# Nanobody substitutions against the mercuric resistance operon regulatory protein

Target, the mercuric resistance operon regulatory protein: MSYSIGQLAKNADTGVETIRFYERRGLMPEPPRAASGYRRYPLDAVGRLLFIRRAKRLGFSLEEIGTLLSLQEGGDKTQIKGIAQAKLAQIETRIEDLKRMRATLADLEQQCSGRGPVAGCPIIEALAEE

Starting nanobody binder, numbered sequentially along its chain: QVQLVESGGGLVQAGGSLRLSCAASGSISRLFFVGWYRQAPGKERELVAAIIIYSGAIYYADSVKGRFTISRDNAKNTVYLQMNSLKPEDTAVYYCAAVLPGSRDSYWGQGTQVTVSS

Computed backbone of the complex, before any changes:
């Protein structure tokens, strides 16, 4: 049982143009063609697209996703875990950066009365600093 | 295809330092991921430090954070593991492993023994 590109797109909730983009980027293998000449996608293509979508949601780049997919096919899953652990550490660093940004803006917001002239506004002055 | 050769292991007293080297046969800038693993007798192999070369993302296991530092020297095609404040629990064979972009396989060195005496 196989899919047309339209059926694959529907079953994976993914746009046709996105599937073609992934093929050009090497994340999706080019499928065999039927005698009619149309692309026929294997059933596991849905799982591959879902894998790509989930990895993107977790913040993996397309290059990282391509490497993870290649390792899945024959690699040592120890390396897959190591890549994920390094990515998690990167995400944790970004979380701390965002916490610092939140604290800075919250402090500026508390200093601003929301009244009076814009000149001297702590928020504007902090953003306008060199 | 890449070959990895570890060096820098040895015997050291607790509290001491060692620097492990992982020399690659080709440019390390073409690698995607490099990890330092260790395996003590009777234990499973564990990842202690890693770097995604592409992004610079770095991981340390909780047991080595603050004591171990992973770094690289592109000119020498070498990834380092600086190990400070060594403990007897760090005694293991240390392995360097790497992944090339798009590779279906990972590559492993032969390992270097680190022994920390109390």
């Amino acid at each position: 049982m196989s899919y047309s590109i339209g059926q694959l797109a529907k079953n994976a909730d993914t746009g046709v143009e996105t599937i073609r983009f992934y093929e050009r980027r090497g994340l999706m293998p080019e499928p065999p063609r039927a005698a009619s000449g149309y692309r026929r996608y294997p059933l596991d293509a849905v799982g591959r697209l879902l894998f790509i979508r989930r990895a993107k949601r977790l913040g993996f780049s397309l290059e990282e996703i391509g490497t993870l997919l290649s390792l899945q096919e024959g690699g040592d899953k120890t390396q897959i875990k190591g890549i994920a652990q390094a990515k998690l550490a990167q995400i944790e660093t970004r979380i701390e950066d965002l916490k610092r940004m939140r604290a800075t803006l919250a402090d500026l917001e508390q200093q601003c009365s929301g009244r009076g002239p814009v000149a001297g506004c702590p928020i504007i002055e902090a953003l306008a600093e060199e | 295809q890449v070959q990895l050769v570890e060096s820098g292991g040895g015997l050291v007293q607790a509290g001491g330092s060692l620097r492990l080297s992982c020399a690659a046969s080709g440019s390390i800038s073409r690698l995607f991921f490099v990890g330092w693993y260790r395996q003590a007798p009777g234990k499973e192999r564990e990842l202690v430090a890693a770097i995604i070369i592409y992004s610079g993302a770095i991981y340390y296991a909780d047991s080595v954070k603050g004591r171990f530092t992973i770094s690289r020297d592109n000119a020498k095609n070498t990834v380092y593991l600086q190990m400070n404040s060594l403990k007897p629990e760090d005694t293991a064979v240390y392995y360097c492993a790497a992944v090339l972009p798009g590779s279906r396989d990972s590559y492993w060195g032969q390992g270097t023994q680190v022994t920390v005496s109390s």

Every structure and outcome here is a computed prediction, with nothing measured in a lab.

## Round 1: Y54->S

Binder Y54, in CDR2, rests against target E63. Does Y54->S sacrifice binding strength?

Result: No, predicted strength improves, and this variant becomes the working design. S54 only grazes target E63, so a small polar group may suit this acidic patch better than a bulky ring.

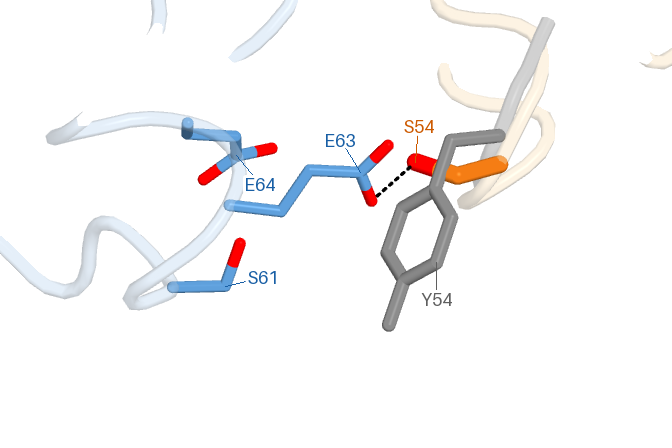
Y54->S with target S61, E63 and E64, showing the old side chain in gray, the new in orange and target residues in blue. Here and below, any dashes link polar atoms that lie close in one sampled model; only those that persist from model to model count as bonds in the text.

## Round 2: L100->Y

Binder L100, in CDR3, just brushes target T67. Is there any binding benefit from L100->Y?

Result: Neither benefit nor harm is predicted, and L100 stays. Tyrosine makes equally little contact with target T67, suggesting that this side chain contributes little.

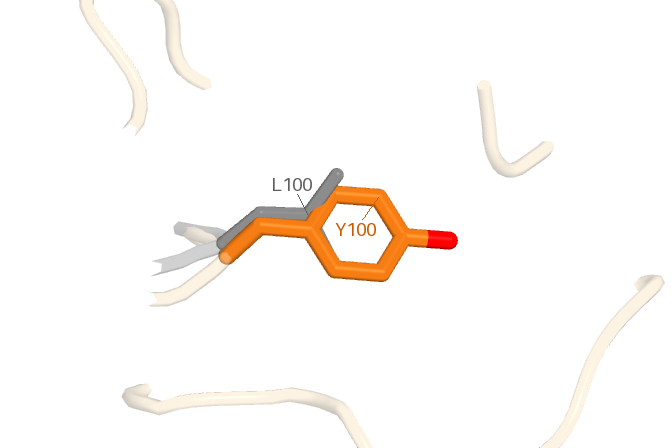
L100->Y, with no target residue close enough to draw.

## Round 3: F32->K

Binder F32, in CDR1, lies against target E64, T67 and I83. Does F32->K give the target a stronger partner than the working design?

Result: No, a far weaker one is predicted, and F32 stays. The variant cannot be placed reliably on the target. A flexible, charged lysine probably cannot replace the ring's nonpolar packing, even with target E64 nearby.

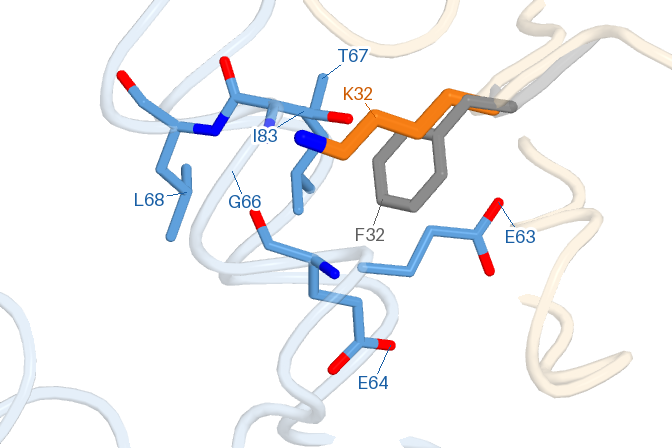
F32->K overlaid on the earlier pose, with target E64, T67 and I83 among the residues drawn.

## Round 4: I58->M

Binder I58, in CDR2, has only glancing contact with target A89. Does I58->M compromise recognition of the target?

Result: No, predicted recognition is essentially unaffected, and I58 stays. Methionine skims target A86 and A89, apparently too lightly to matter.

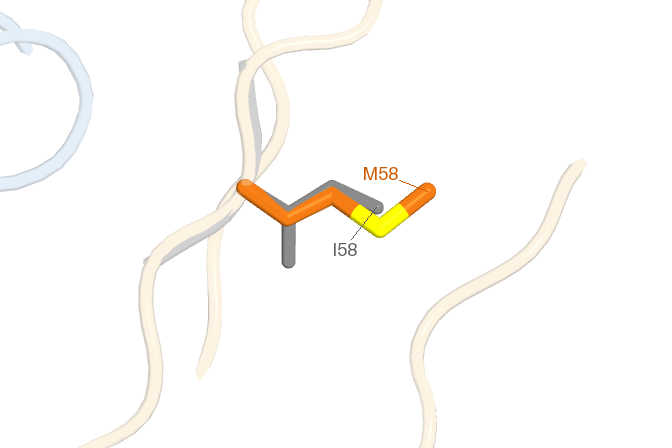
A close-up of I58->M on the binder.

## Round 5: G102->A

Binder G102, in CDR3, hydrogen-bonds to target S70 through its backbone. How does the G102->A variant bind compared with the working design?

Result: It is predicted to bind about equally well, so G102 stays. Alanine loses that bond and only brushes target T67 and S70. Elsewhere, hydrogen bonds to target Q79 give way to others with D76 and the T78 backbone, so gains may offset losses.

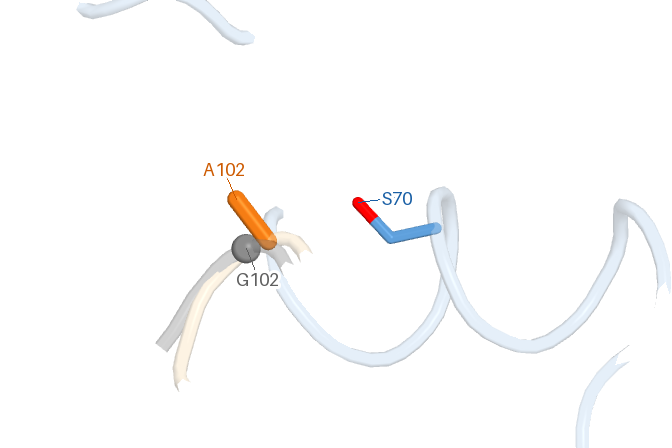
G102->A beside target S70.

## Round 6: F33->I + Y59->N + V99->Y

Binder F33 (CDR1) meets target G82 and I83, binder Y59 (CDR2) covers target Q85 and A86, and binder V99 (CDR3) sits against target L71 and Q79. Does F33->I + Y59->N + V99->Y sacrifice binding strength?

Result: Yes, predicted strength falls sharply, and the set is dropped. No dependable binding arrangement emerges. Removing two packing rings while enlarging the valine may spoil the fit, but the effects cannot be separated.

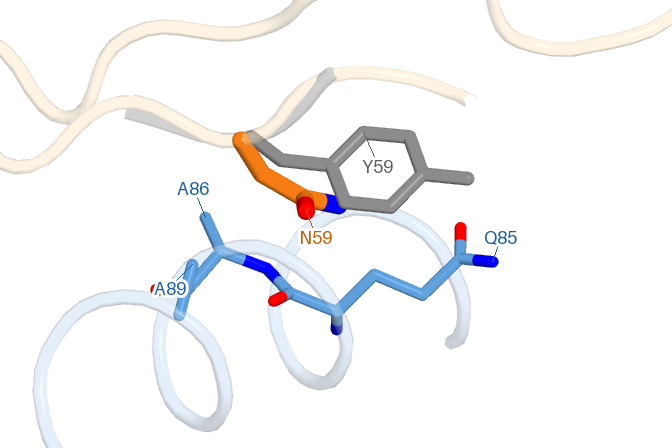
Y59->N overlaid on the earlier pose, with target Q85, A86 and A89.

## Round 7: I28->V

Binder I28, in CDR1, makes no consistent contact with the target. Is there any binding benefit from I28->V?

Result: Yes, a predicted benefit, and V28 joins the working design. Valine has no lasting contact either, but binder R30 gains a salt bridge to target E63, and binder S55 and Y37 gain hydrogen bonds to target E64 and the T78 backbone, respectively. Some contacts with target D76, Q79 and G82 disappear. The effect is presumably indirect, perhaps through the seating of CDR1.

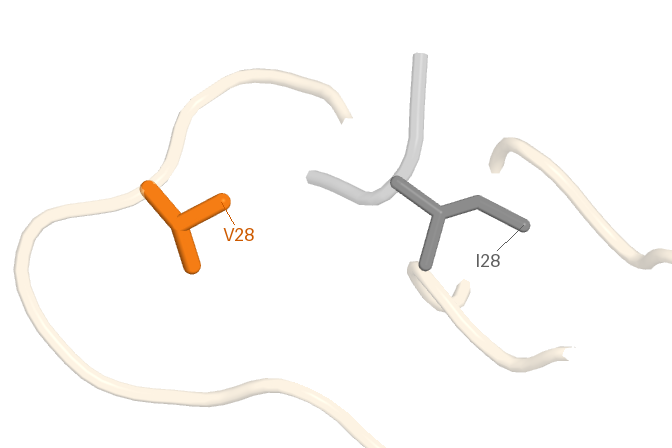
I28->V, with the old binder overlaid on the new pose.

## Round 8: F32->K + S54->R + V99->E

Binder F32 contacts target E64, T67 and I83, binder S54 grazes target E63 and E64, and binder V99 meets target L71 and Q79. Does F32->K + S54->R + V99->E, spanning all three CDRs, give the target a stronger partner?

Result: No, a much weaker one is predicted, and the set is dropped. The model finds no convincing placement. F32->K was very damaging alone and could account for this, so the roles of the other substitutions remain unclear.

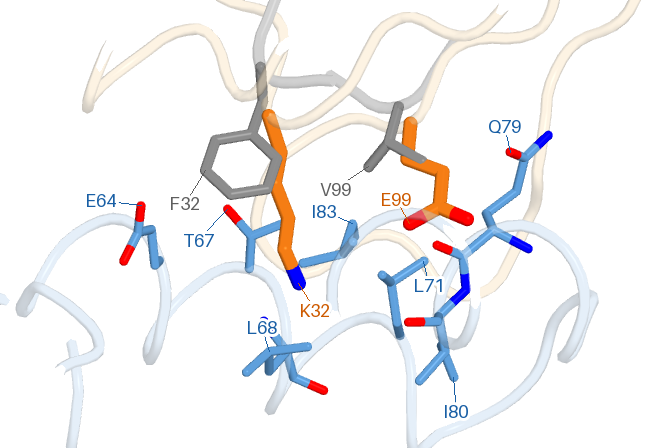
F32->K + V99->E overlaid on the earlier pose, with target residues including E64, T67, L71, Q79 and I83.

## Round 9: S103->V

Binder S103, in CDR3, lightly touches target T67, S70 and L71. Does S103->V compromise recognition of the target?

Result: No, modelled recognition is about the same, and S103 stays. Valine only skims target S70 and L71, so its added nonpolar surface probably goes unused.

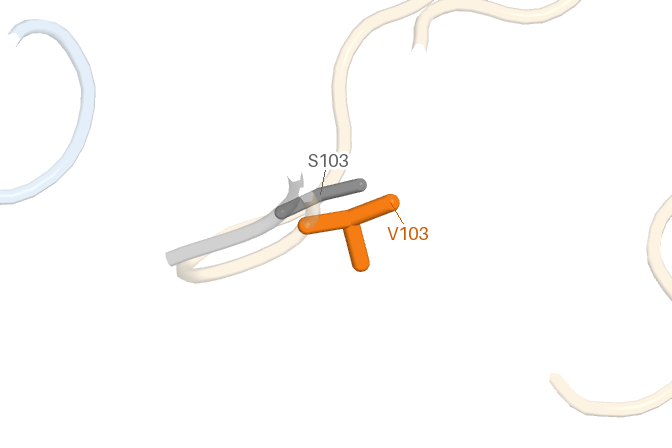
A close-up of S103->V on the binder.

## Round 10: Y107->D

Binder Y107, in CDR3, has marginal contact with target Q79. How does the Y107->D variant bind compared with the working design?

Result: Its computed binding is much the same, and Y107 stays. Aspartate makes no stable target contact. Other binder residues gain contacts with target Q79 and lose some with D76, T78 and Q85, apparently an even trade.

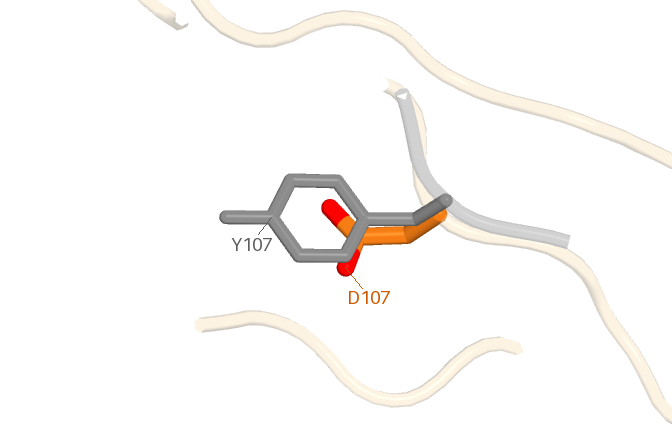
A close-up of Y107->D on the binder.

## Round 11: F32->L + G102->N + R104->K

Binder F32, in CDR1, lies against target E64, T67 and I83. In CDR3, the G102 backbone now hydrogen-bonds to target T67 and S70, while binder R104 leans on target S70 and forms a salt bridge with E73. Does F32->L + G102->N + R104->K sacrifice binding strength?

Result: No, predicted strength improves, and all three enter the working design. Binder L32 fits against target E63, E64 and T67, N102 preserves the backbone bonds, and K104 keeps target S70 but loses the salt bridge. Binder P101 gains packing with target E63, while hydrogen bonds to target D76 and T78 vanish. The loops may settle better around target E63, though no single substitution can be credited.

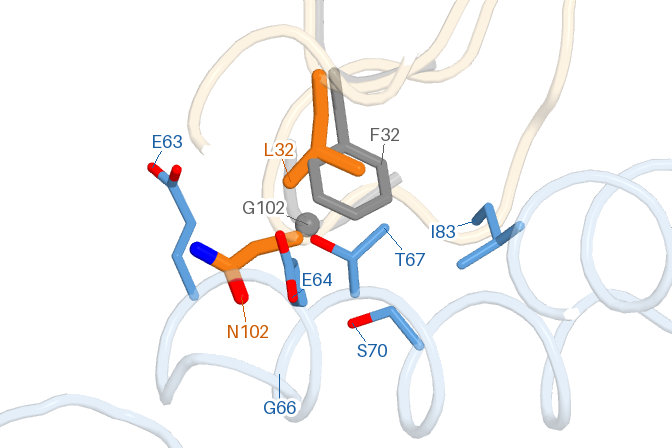
F32->L + G102->N with target E63, E64, G66, T67, S70 and I83.

## Round 12: I52->Y

Binder I52, in CDR2, nestles among target E64, I83 and A86. Is there any binding benefit from I52->Y?

Result: None. It is a predicted liability, and I52 stays. Tyrosine contacts target E64, A86 and Q90 and hydrogen-bonds to the I83 backbone, but binder R30 and S55 lose their links to target E63 and E64. The larger ring may push the loops away from that acidic pair.

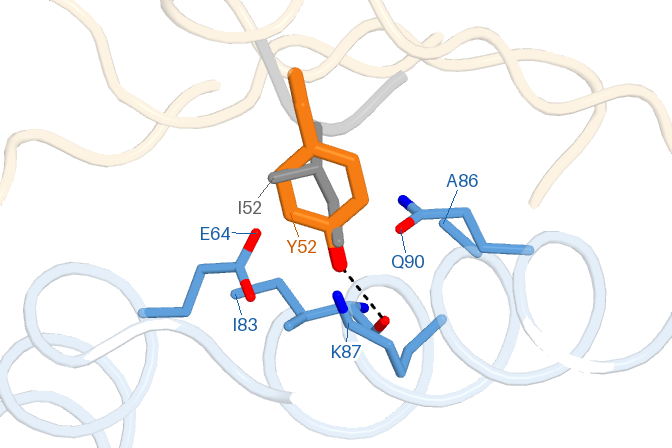
I52->Y with target E64, I83, A86, K87 and Q90.

## Round 13: P101->Q

Binder P101, in CDR3, rests on target E63. Does P101->Q give the target a stronger partner than the working design?

Result: No, a weaker one is expected, and P101 stays. Glutamine adds a hydrogen bond to target E63, yet the binder loses its R30 salt bridge, its S55 hydrogen bond and the packing of its I52 against target I83. Proline's rigidity may help hold the interface in register.

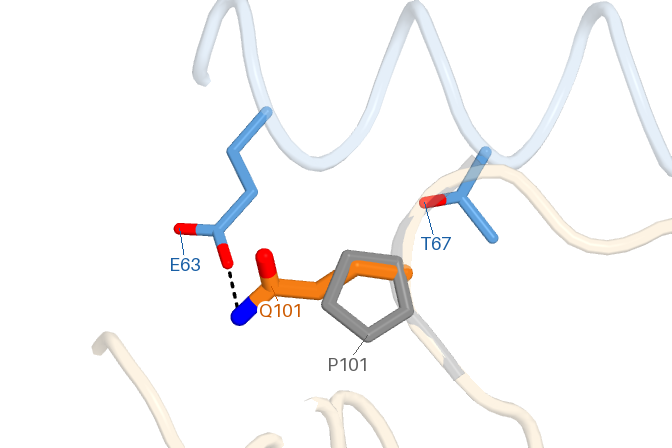
P101->Q with target E63 and T67.

## Round 14: V99->W

Binder V99, in CDR3, sits against target L71 and Q79. Does V99->W compromise recognition of the target?

Result: Yes, predicted recognition is severely compromised, and V99 stays. The modelled complex is too uncertain for contacts to be read. Tryptophan is probably too large for the space valine fills.

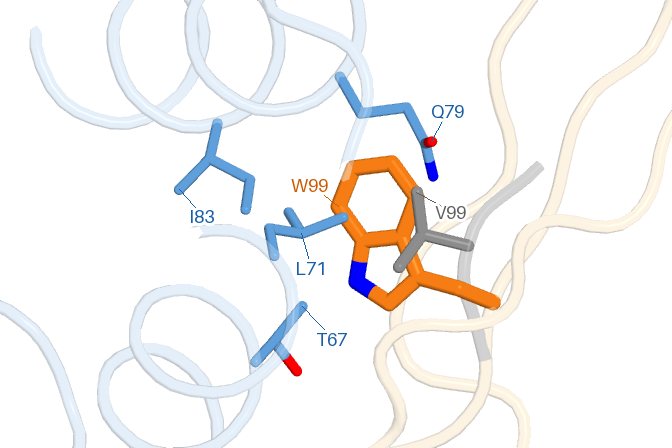
V99->W overlaid on the earlier pose, with target T67, L71, Q79 and I83.

## Round 15: L32->Q + I52->D + S55->Y

Binder L32 (CDR1) contacts target E63, E64 and T67. In CDR2, I52 meets target E64, I83 and A86, while binder S55 hydrogen-bonds to target E64. How does the L32->Q + I52->D + S55->Y variant bind compared with the working design?

Result: It is predicted to bind far more weakly and is dropped. Binder Q32 hydrogen-bonds to target T67, but binder D52 brings a negative charge near target E64, Y55 replaces the serine's bond with packing, and the R30 salt bridge is lost. Charge repulsion plausibly contributes, although it is not tested alone.

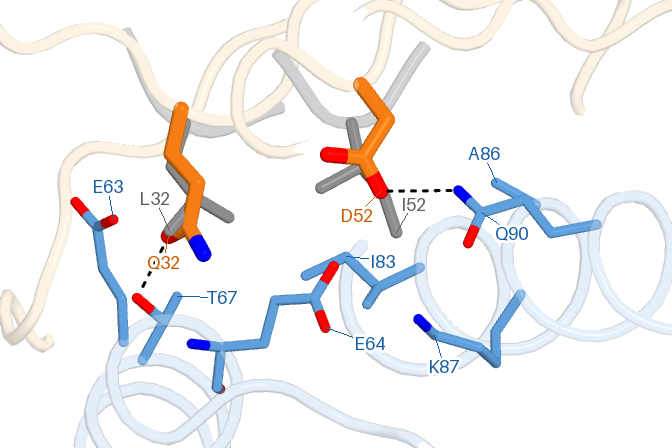
L32->Q + I52->D with target residues including E63, E64, T67, I83 and A86.

## Round 16: L32->H

Binder L32, in CDR1, lies across target E63, E64 and T67. Does L32->H sacrifice binding strength?

Result: Yes, predicted strength drops, and L32 stays. Histidine keeps those contacts and hydrogen-bonds to target T67, while binder P101 loses its packing with target E63. Together with F32->K, this suggests a preference for nonpolar side chains here.

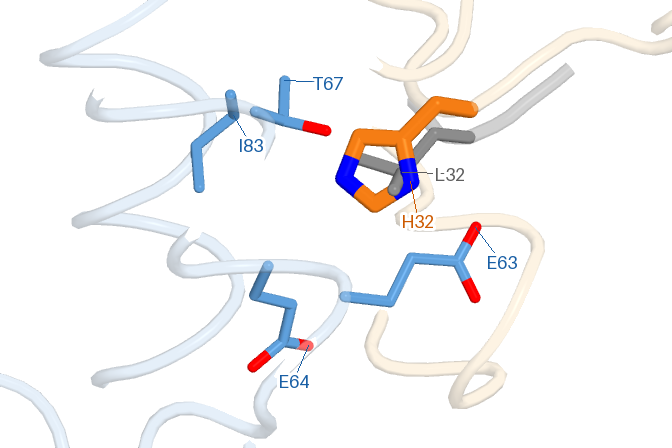
L32->H with target E63, E64, T67 and I83.

## Round 17: F33->Y

Binder F33, in CDR1, covers target G82 and I83. Is there any binding benefit from F33->Y?

Result: The prediction shows no benefit and no harm, so F33 stays. Tyrosine keeps both contacts and also reaches target Q79. The shared ring probably does the work, lying where glycine leaves room on the target helix.

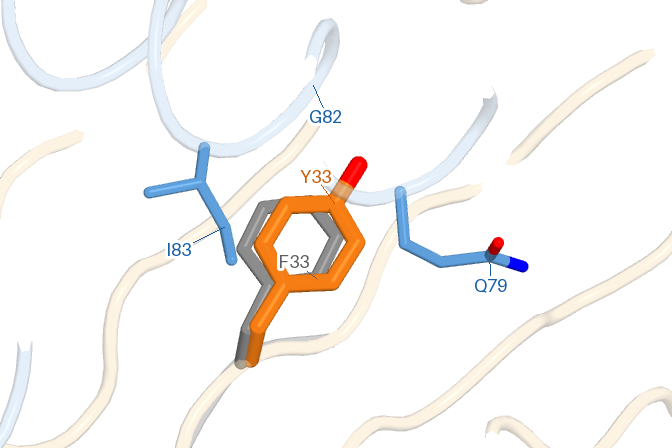
F33->Y with target Q79, G82 and I83.

## Round 18: S103->A

Binder S103, in CDR3, skims target T67, S70 and L71. Does S103->A give the target a stronger partner than the working design?

Result: No, an equivalent one is predicted, and S103 stays. Alanine makes the same faint contacts. Binder K104 gains a salt bridge to target E73, and binder S106 a backbone hydrogen bond to target D76. The contacts do not explain why these additions bring no gain.

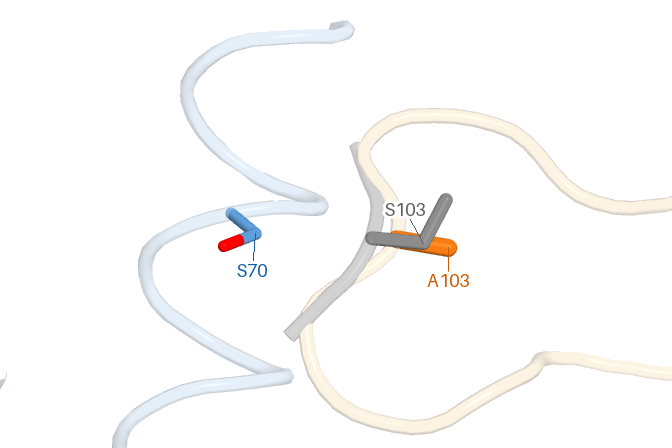
S103->A beside target S70.

## What this target wants from a binder

The best design carries I28->V + F32->L + Y54->S + G102->N + R104->K. It is predicted to bind far better than the starting nanobody, with moderate confidence in the modelled interface.

Final sequence: QVQLVESGGGLVQAGGSLRLSCAASGSVSRLLFVGWYRQAPGKERELVAAIIISSGAIYYADSVKGRFTISRDNAKNTVYLQMNSLKPEDTAVYYCAAVLPNSKDSYWGQGTQVTVSS

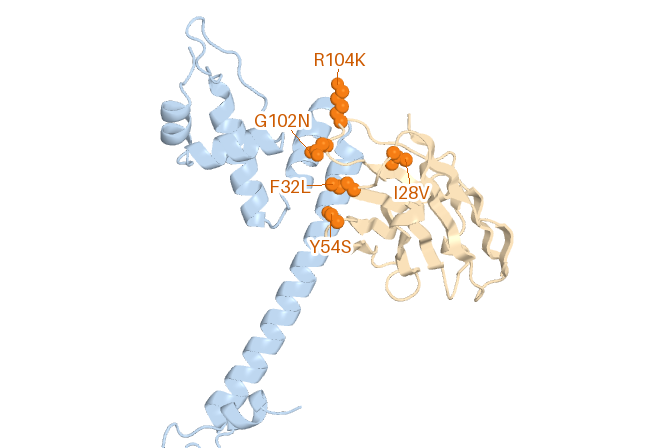
The whole final complex, with the target pale blue, the binder pale orange and side chains that differ from the start as orange spheres.

The predictions favor modestly sized nonpolar side chains against the target's helices: binder L32 on target E63, E64 and T67, binder I52 on target E64, I83 and A86, and binder V99 on target L71 and Q79. Either F or Y at binder position 33 covers target G82 and I83. Binder Y37 and Y59 extend the interface along that helix, though neither is varied alone.

Around this core, the favored design has a small serine at binder position 54, proline at 101, and backbone hydrogen bonds from 102 to target T67 and S70. Binder R30 and S55 engage target E63 and E64, links that several variants with weaker predicted binding lose. Binder positions 58, 100, 103 and 107 tolerate the substitutions tried, while valine at 28 appears to help indirectly.

The predictions argue against lysine or histidine at binder position 32, large rings at 52 or 99, and glutamine at 101. Less certainly, they disfavor an acidic side chain beside target E64. A new hydrogen bond is no guarantee of better predicted binding when neighboring contacts are lost with it.